Designing a nanobody against a Flavobacterium DUF4833 domain-containing protein

The target, a DUF4833 domain-containing protein from Flavobacterium: MAQKDCNAYRNGKFKLVDAASKTTYLIERKGKLQTESIVGTSDKLDFIVNWIDDCTYSLTPTPKTQEFLKSDLVVYTKIIGINAKELVLVTYIKDVPNSEIEMKVQIID

The starting nanobody, numbered sequentially along its chain: QVQLQESGGGLVQAGGSLRLSCAASERIEGLLSMGWFRQGPGKEREFAAAIRLSGGSTYYADSVKGRFTISRDNDKNTVYLQMNSLKPDDTAVYYCAALVVDDPGLSPSGWYTLYWGQGTQVTVSS

Predicted complex (target, then binder):
Amino acid sequence: MAQKDCNAYRNGKFKLVDAASKTTYLIERKGKLQTESIVGTSDKLDFIVNWIDDCTYSLTPTPKTQEFLKSDLVVYTKIIGINAKELVLVTYIKDVPNSEIEMKVQIID
Amino acid sequence: QVQLQESGGGLVQAGGSLRLSCAASERIEGLLSMGWFRQGPGKEREFAAAIRLSGGSTYYADSVKGRFTISRDNDKNTVYLQMNSLKPDDTAVYYCAALVVDDPGLSPSGWYTLYWGQGTQVTVSS
Repeated sequence: MAQKDCNAYRNGKFKLVDAASKTTYLIERKGKLQTESIVGTSDKLDFIVNWIDDCTYSLTPTPKTQEFLKSDLVVYTKIIGINAKELVLVTYIKDVPNSEIEMKVQIID
Repeated sequence: QVQLQESGGGLVQAGGSLRLSCAASERIEGLLSMGWFRQGPGKEREFAAAIRLSGGSTYYADSVKGRFTISRDNDKNTVYLQMNSLKPDDTAVYYCAALVVDDPGLSPSGWYTLYWGQGTQVTVSS
């Protein structure tokens, strides 16, 4: 039900509230770049976006982000649900079974 | 930092058995899964077996299914790989891996951390 709808979200602004840490994250995807930041801080981390199919993309940390995270791990994300206010996403690591995590992000722009 | 230590590798005849173990240097908060990968001579590293800590679900590569059994000891942050009916094609360096998802830290897309052990050699002679 979300195939054509996923294309509408190749670009956009999203918000994630992590209830455990009470941290709000801002996520902006524009072209081949996704920028992530914490509300109230100046730090921004960049990821290179590569779309695998209409609803699936990979996020490769830029060299600066890799240095900051001390990781070069590529995270795959699939949009599995879209409603008026949210995307439902599943993240996973390619070729690592049992890595799937579901999360919801709010659509804000 | 978390360190993973493998043990139990060695030389064994085809048809034999080995038991690998992997112990974490400290308790791992946010541990999602632990498992084993292997790399044979001239091959890419490939998945062998994994166990998800919540619920205990196990997952096996087709090439080892029915012969290998993964298990864990919750009290010691240790996983085991029982390898039975070993074949020469099982010859590889076996790497323990731990996949951690705690909180996203500074970035939601950086929340996975994958720790690797140093590897232990398993050699199966014909």

All structures and binding outcomes here are computational predictions, and none has been measured.

1. S107W, in the binder's CDR3 loop, was predicted to be harmless. Serine had hydrogen-bonded to target Glu36. Tryptophan gave up that bond but spread over a wider surface, including target Tyr25, Ile38 and Phe68, while binder Pro104 and Leu106 lost contacts. The gains and losses may have cancelled, and the starting design remained the baseline.

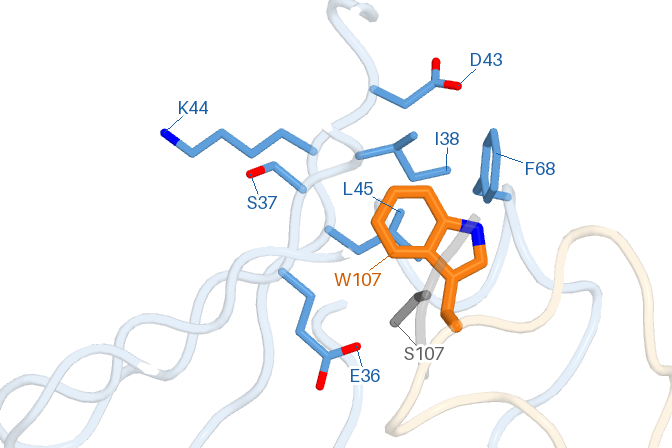
S107W (old side chain gray, new one orange) with target residues in blue, including Glu36, Ile38, Leu45 and Phe68. The close-ups each come from a single predicted structure, whose polar contacts are dashed; the description keeps to bonds found in a majority of the models.

2. G105I, also in CDR3, left the modelled interaction about as strong as before. Glycine's backbone had hydrogen-bonded to target Tyr25, whereas isoleucine only grazed Tyr25 and Ile38. The backbone of binder Pro104 took over the bond, which may explain why little changed. Glycine stayed.

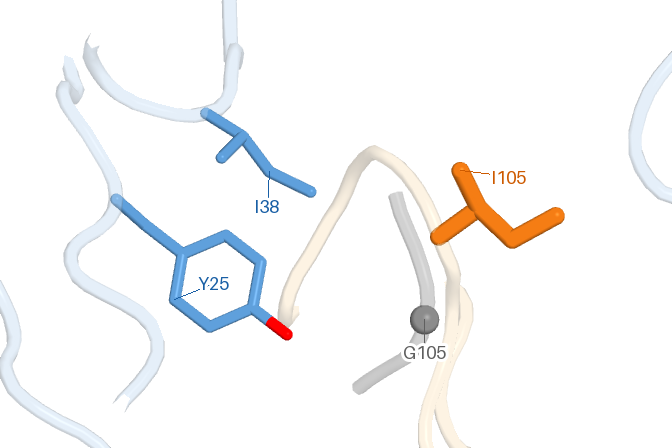
G105I with target Tyr25 and Ile38.

3. With L106P, the modelled interaction got stronger. Leucine had rested against target Ile38 and Phe68, and proline settled against Leu45, Phe68 and Leu69. Nearby, binder Trp111 traded target Ile101 and Met103 for Tyr25. The compact ring may sit better on this hydrophobic patch, and the variant became the baseline.

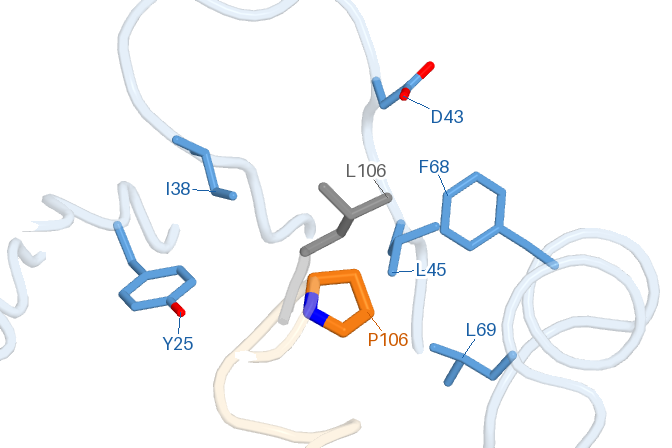
L106P with target Ile38, Leu45, Phe68 and Leu69.

4. Y112K was computed to be unfavorable. This CDR3 tyrosine had lain across target Val75, Thr91, Ile93, Ser99 and Ile101, hydrogen-bonding to Thr91 and to the backbones of Thr91 and Ser99. Lysine kept one bond to Thr91 and contact with the two isoleucines. Its charge probably suited these largely nonpolar surroundings poorly, and it was dropped.

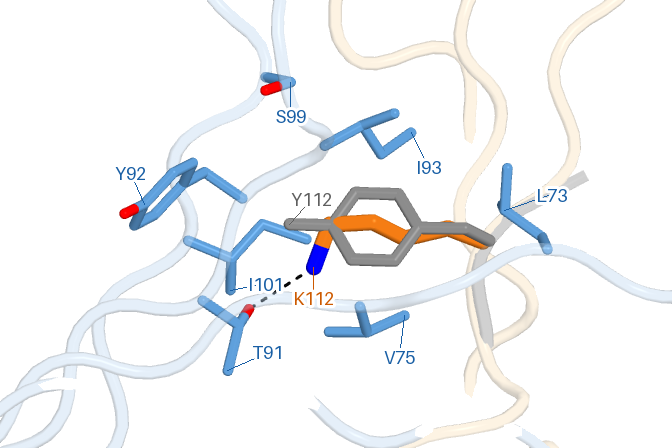
Y112K with target Val75, Thr91, Ile93, Ser99 and Ile101.

5. D103R was predicted to be helpful. The CDR3 aspartate had sat close to target Asp18, placing two negative charges together. Arginine formed a salt bridge with that same residue. Turning repulsion into attraction is the likely source of the gain, and Arg103 joined Pro106 in the baseline.

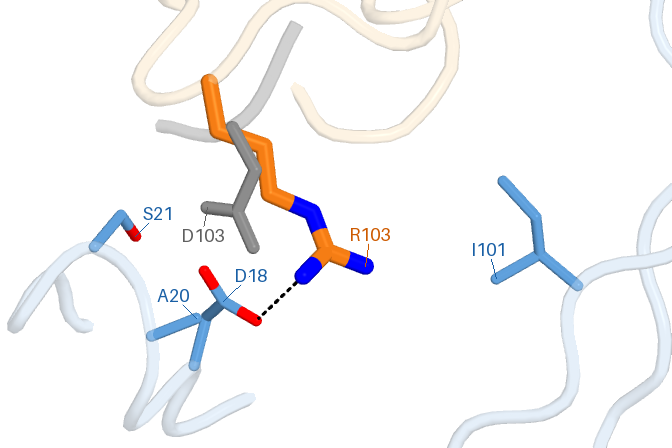
D103R with target Asp18, Ala20, Ser21 and Ile101.

6. L32M/Y59R/G105E/S107N weakened the modelled interaction. In CDR1, methionine extended its contacts from target Ser99 to Glu100 and Ile101, while in CDR2 arginine kept target Pro97 but lost Asn98. Binder Glu105 preserved the backbone bond to target Tyr25, but Asn107 lacked serine's bond to target Glu36. That loss is one plausible cause among several, and none of the four was kept.

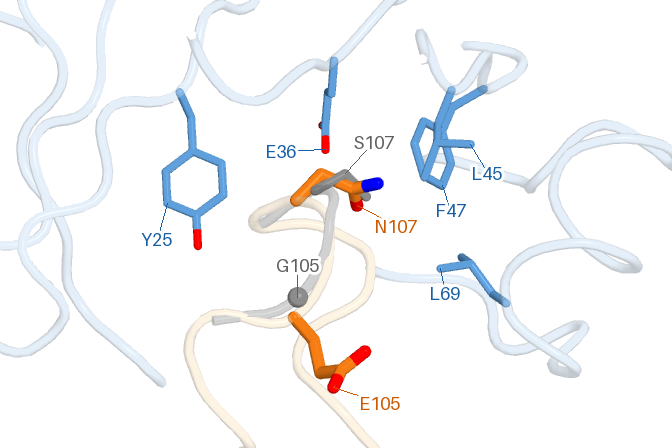
S107N and G105E with target Tyr25, Glu36, Leu45 and Phe47.

7. L32I/S33R/S109R/Y112F was computed to be strongly unfavorable. The variant could not be placed reliably on the target, so its contacts are unknown. It replaced binder Ser109, which had bonded to target Glu36 through both backbone and side chain, and removed the hydroxyl of binder Tyr112. Arginine may be too bulky at 109, but the two CDR1 substitutions could also have contributed. The baseline stood.

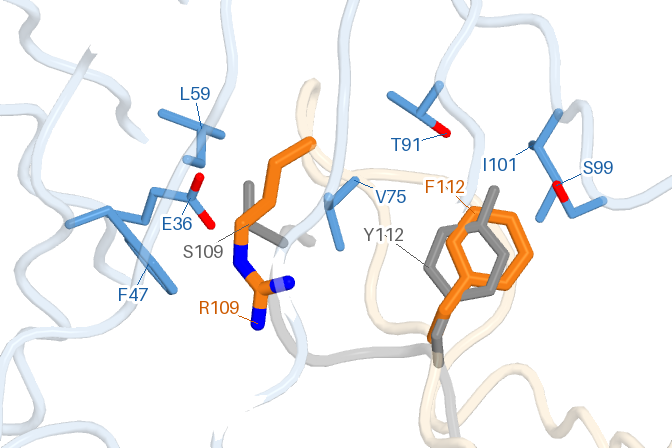
Y112F and S109R with target Glu36, Phe47, Val75, Thr91 and Ile101.

8. P108N made the modelled interaction much weaker and was discarded. Proline had nestled against target Leu16, Tyr25 and Glu36, and asparagine retained only Tyr25. The binder also lost Arg103's salt bridge and Gly105's backbone bond. Such widespread damage suggests that this proline both fills a nonpolar spot and holds CDR3 in shape.

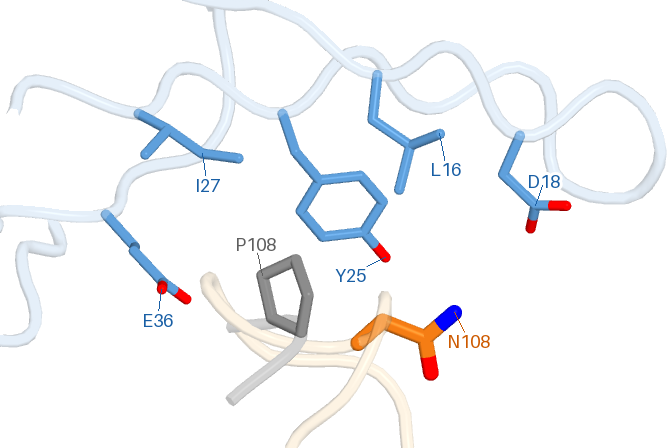
P108N with target Leu16, Asp18, Tyr25 and Glu36.

9. S107D was predicted to be harmful. Aspartate touched target Leu45 and Phe47, but it replaced serine's hydrogen bond to target Glu36 with a negative charge beside that glutamate. The resulting repulsion probably outweighed any extra packing, so serine stayed.

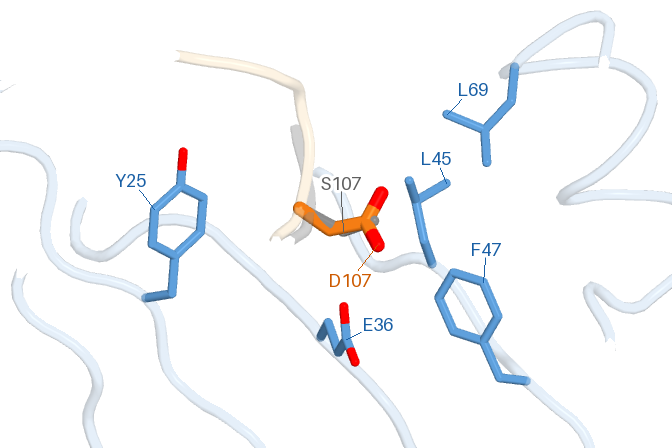
S107D with target Glu36, Leu45 and Phe47.

10. Y112H was computed to be neutral. Histidine still lay against target Thr91, Ile93 and Ile101 and bonded to the Ser99 backbone, but lost Val75 and the bonds to Thr91. Those bonds therefore seem dispensable when an uncharged side chain covers the patch. The baseline kept tyrosine.

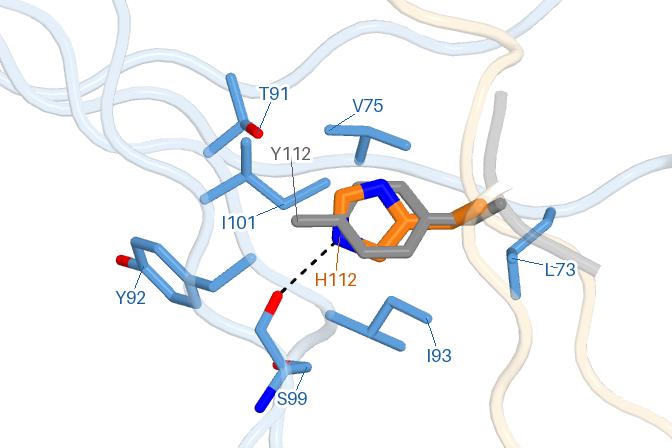
Y112H with target Val75, Thr91, Ile93, Ser99 and Ile101.

11. Y59I/L99F/S109R/T113L was predicted to be very harmful and was set aside. No dependable binding arrangement emerged. In the baseline, binder Tyr59 had touched target Pro97 and Asn98, Leu99 had touched target Ser99, and Thr113 had brushed target Leu73. S109R also appeared in variant 7, casting suspicion on a large side chain beside target Glu36 and Phe47, though it was never tested alone.

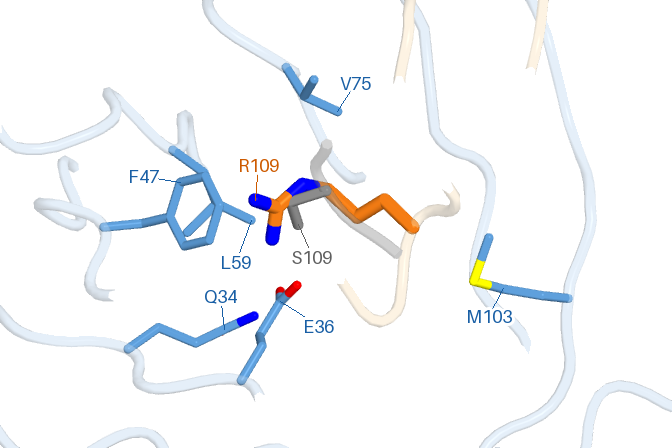
S109R, laid onto the baseline's pose, with target Gln34, Glu36, Phe47 and Leu59.

12. L32F made little difference to the modelled interaction. Phenylalanine kept leucine's contact with target Ser99 and added Ile101, while binder Arg52 lost its bond to the backbone of target Asn98. This CDR1 position apparently had room for a ring without profiting from it, and the baseline was unchanged.

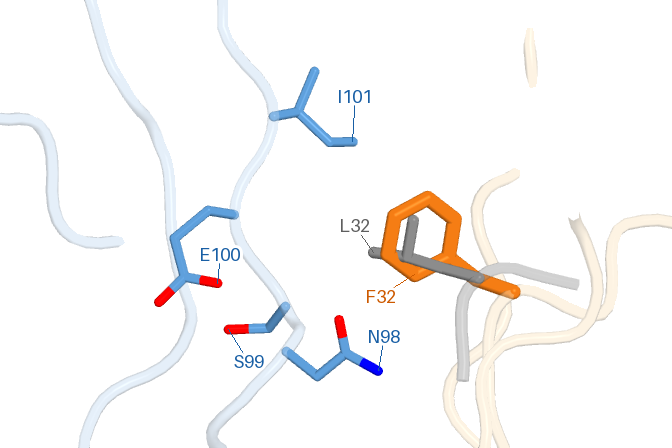
L32F with target Asn98, Ser99, Glu100 and Ile101.

13. I106 in place of proline, P106I, was predicted to be harmless. Isoleucine kept proline's contacts with target Leu45 and Phe68 and exchanged Leu69 for Asp43. Both residues reached Leu45, which the original leucine had not, so that packing may matter more than the ring itself. Proline was retained.

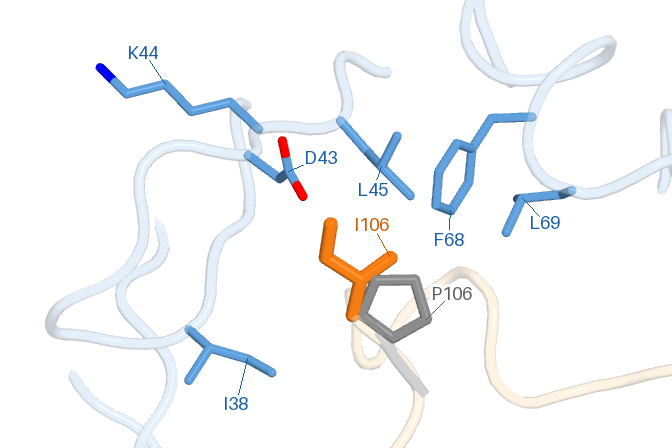
P106I with target Asp43, Leu45, Phe68 and Leu69.

14. V101A was computed to be highly unfavorable. The CDR3 valine had leaned on target Ile101, whereas alanine made no lasting contact and the nanobody shifted on the target. Binder Arg103 switched from target Asp18 to Asp43, and binder Leu32 and Tyr59 lost contacts. Valine's branched bulk may brace the loop in position, and it was kept.

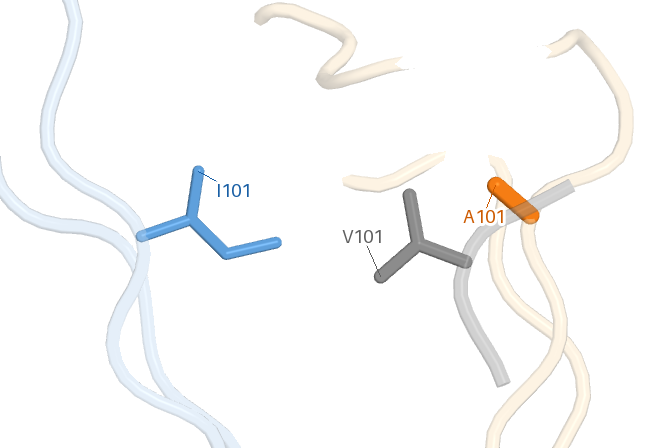
V101A with target Ile101.

15. With S107L, the modelled interaction got weaker. Leucine reached target Tyr25, Ser37 and Ile38 but could not hydrogen-bond to Glu36, and binder Trp111 lost a bond to target Tyr25. Tryptophan's broader coverage may have offset the missing Glu36 bond on the starting design, but leucine's apparently fell short here. Serine again stayed.

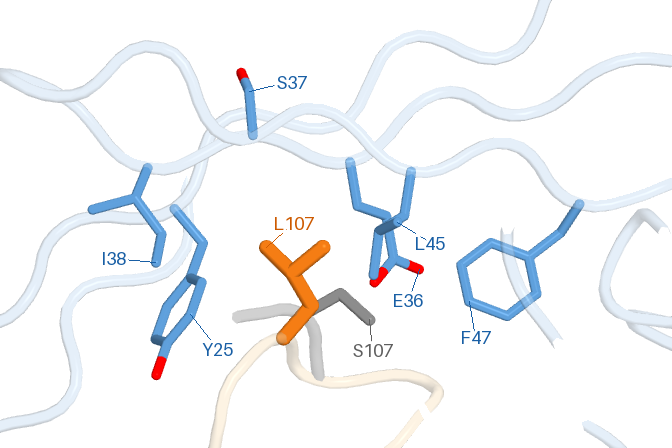
S107L with target Tyr25, Glu36, Ser37, Ile38 and Leu45.

16. Y112L was computed to be favorable. Leucine gave up all of tyrosine's hydrogen bonds and fitted against target Thr91, Tyr92, Ile93 and Ile101. Binder Pro108 gained target Met103, although Val101 lost its contact with target Ile101 and Trp111 its bond to target Tyr25. Together with the lysine and histidine results, this suggests that nonpolar fit matters more here than hydrogen bonding. The variant became the baseline.

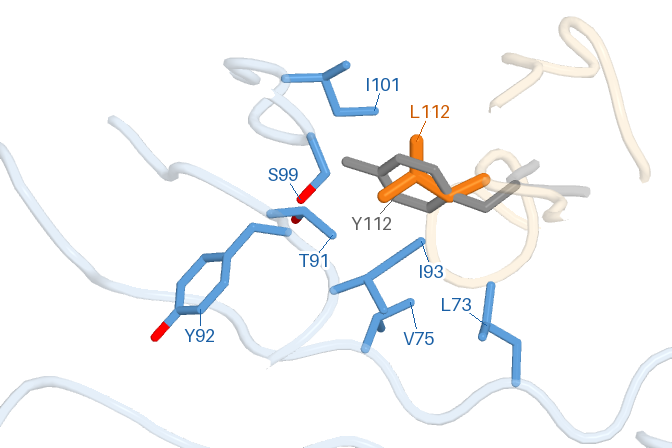
Y112L with target Thr91, Tyr92, Ile93 and Ile101.

17. L99I/G105Q/S109N/L112V left the modelled interaction far weaker. Binder Gln105 and Asn109 preserved the bonds to target Tyr25 and Glu36, and Ile99 added target Val96. The shorter Val112 lost target Thr91 and Tyr92, perhaps underfilling that patch. These contacts do not readily explain so large a decline, and the whole set was dropped.

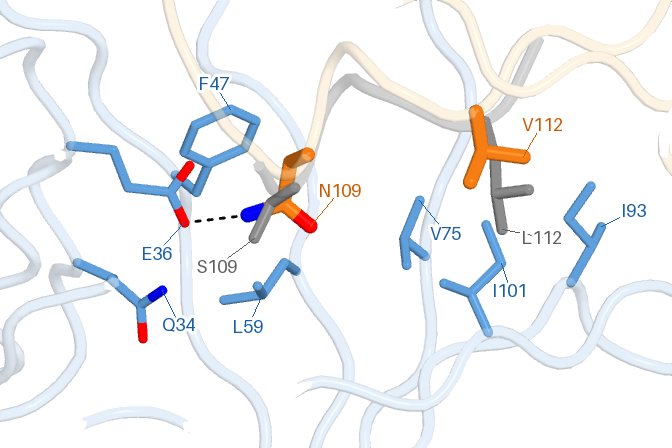
S109N and L112V with target Glu36, Phe47, Ile93 and Ile101.

18. G30N/L32Y/P104G/T113Q was predicted to be helpful. Binder Asn30 had no steady contact, and Tyr32 and Gln113 only skimmed the target, like the residues they replaced. Pro104 had touched target Ser21, whereas Gly104 made a backbone hydrogen bond to target Tyr25. Binder Val101 regained target Ile101 and Trp111 reached target Asp18, while Arg52 lost its bonds. Glycine's flexibility may have let CDR3 settle, but no variant isolated it. All four were carried forward.

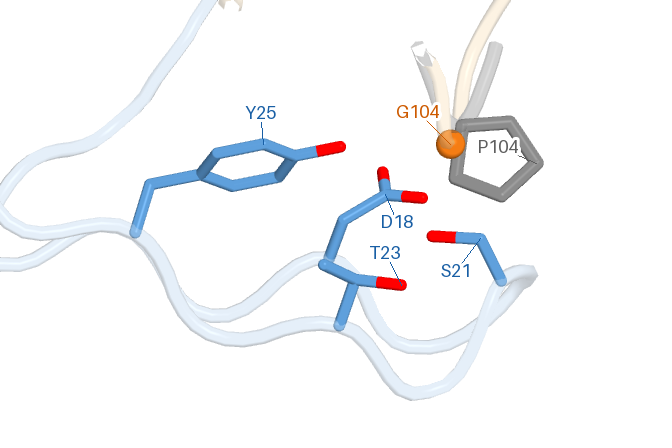
P104G with target Asp18, Ser21, Thr23 and Tyr25.

Variant 18 was the best design overall, carrying G30N/L32Y/D103R/P104G/L106P/Y112L/T113Q. Its interface was modelled with confidence, and its predicted binding was far better than the starting nanobody's.

The final sequence: QVQLQESGGGLVQAGGSLRLSCAASERIENLYSMGWFRQGPGKEREFAAAIRLSGGSTYYADSVKGRFTISRDNDKNTVYLQMNSLKPDDTAVYYCAALVVDRGGPSPSGWLQLYWGQGTQVTVSS

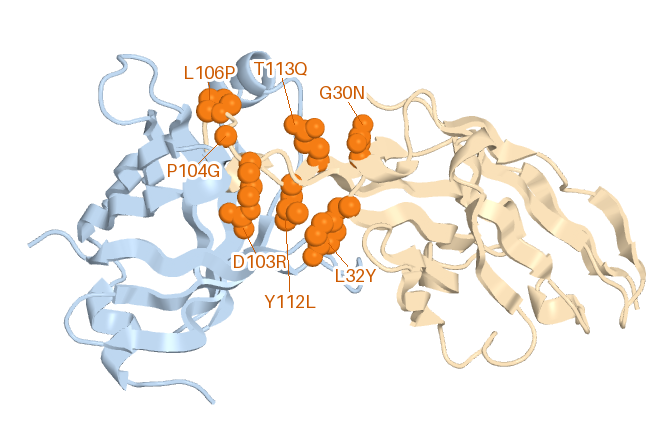
The final complex, with the target in pale blue, the binder in pale orange and side chains that differ from the start as orange spheres.

For this target, the predictions favor an interface carried mainly by CDR3. On the polar side, they favor arginine at binder position 103 opposite target Asp18, backbone bonds from Gly104 and Gly105 to target Tyr25, and small serines at 107 and 109 bonding to target Glu36.

For packing, they favor valine at binder position 101, proline or isoleucine at 106 against target Leu45 and Phe68, proline at 108 against target Leu16 and Tyr25, and leucine at 112 against target Thr91, Ile93 and Ile101. Binder Trp111 also made broad contact, though it was never varied.

The predictions argue against acidic residues facing target Asp18 or Glu36, leucine at binder position 107, lysine at 112, trimming Val101 to alanine and replacing Pro108 with a polar residue such as asparagine. Arginine at 109 also looks risky, although that evidence comes only from combined substitutions.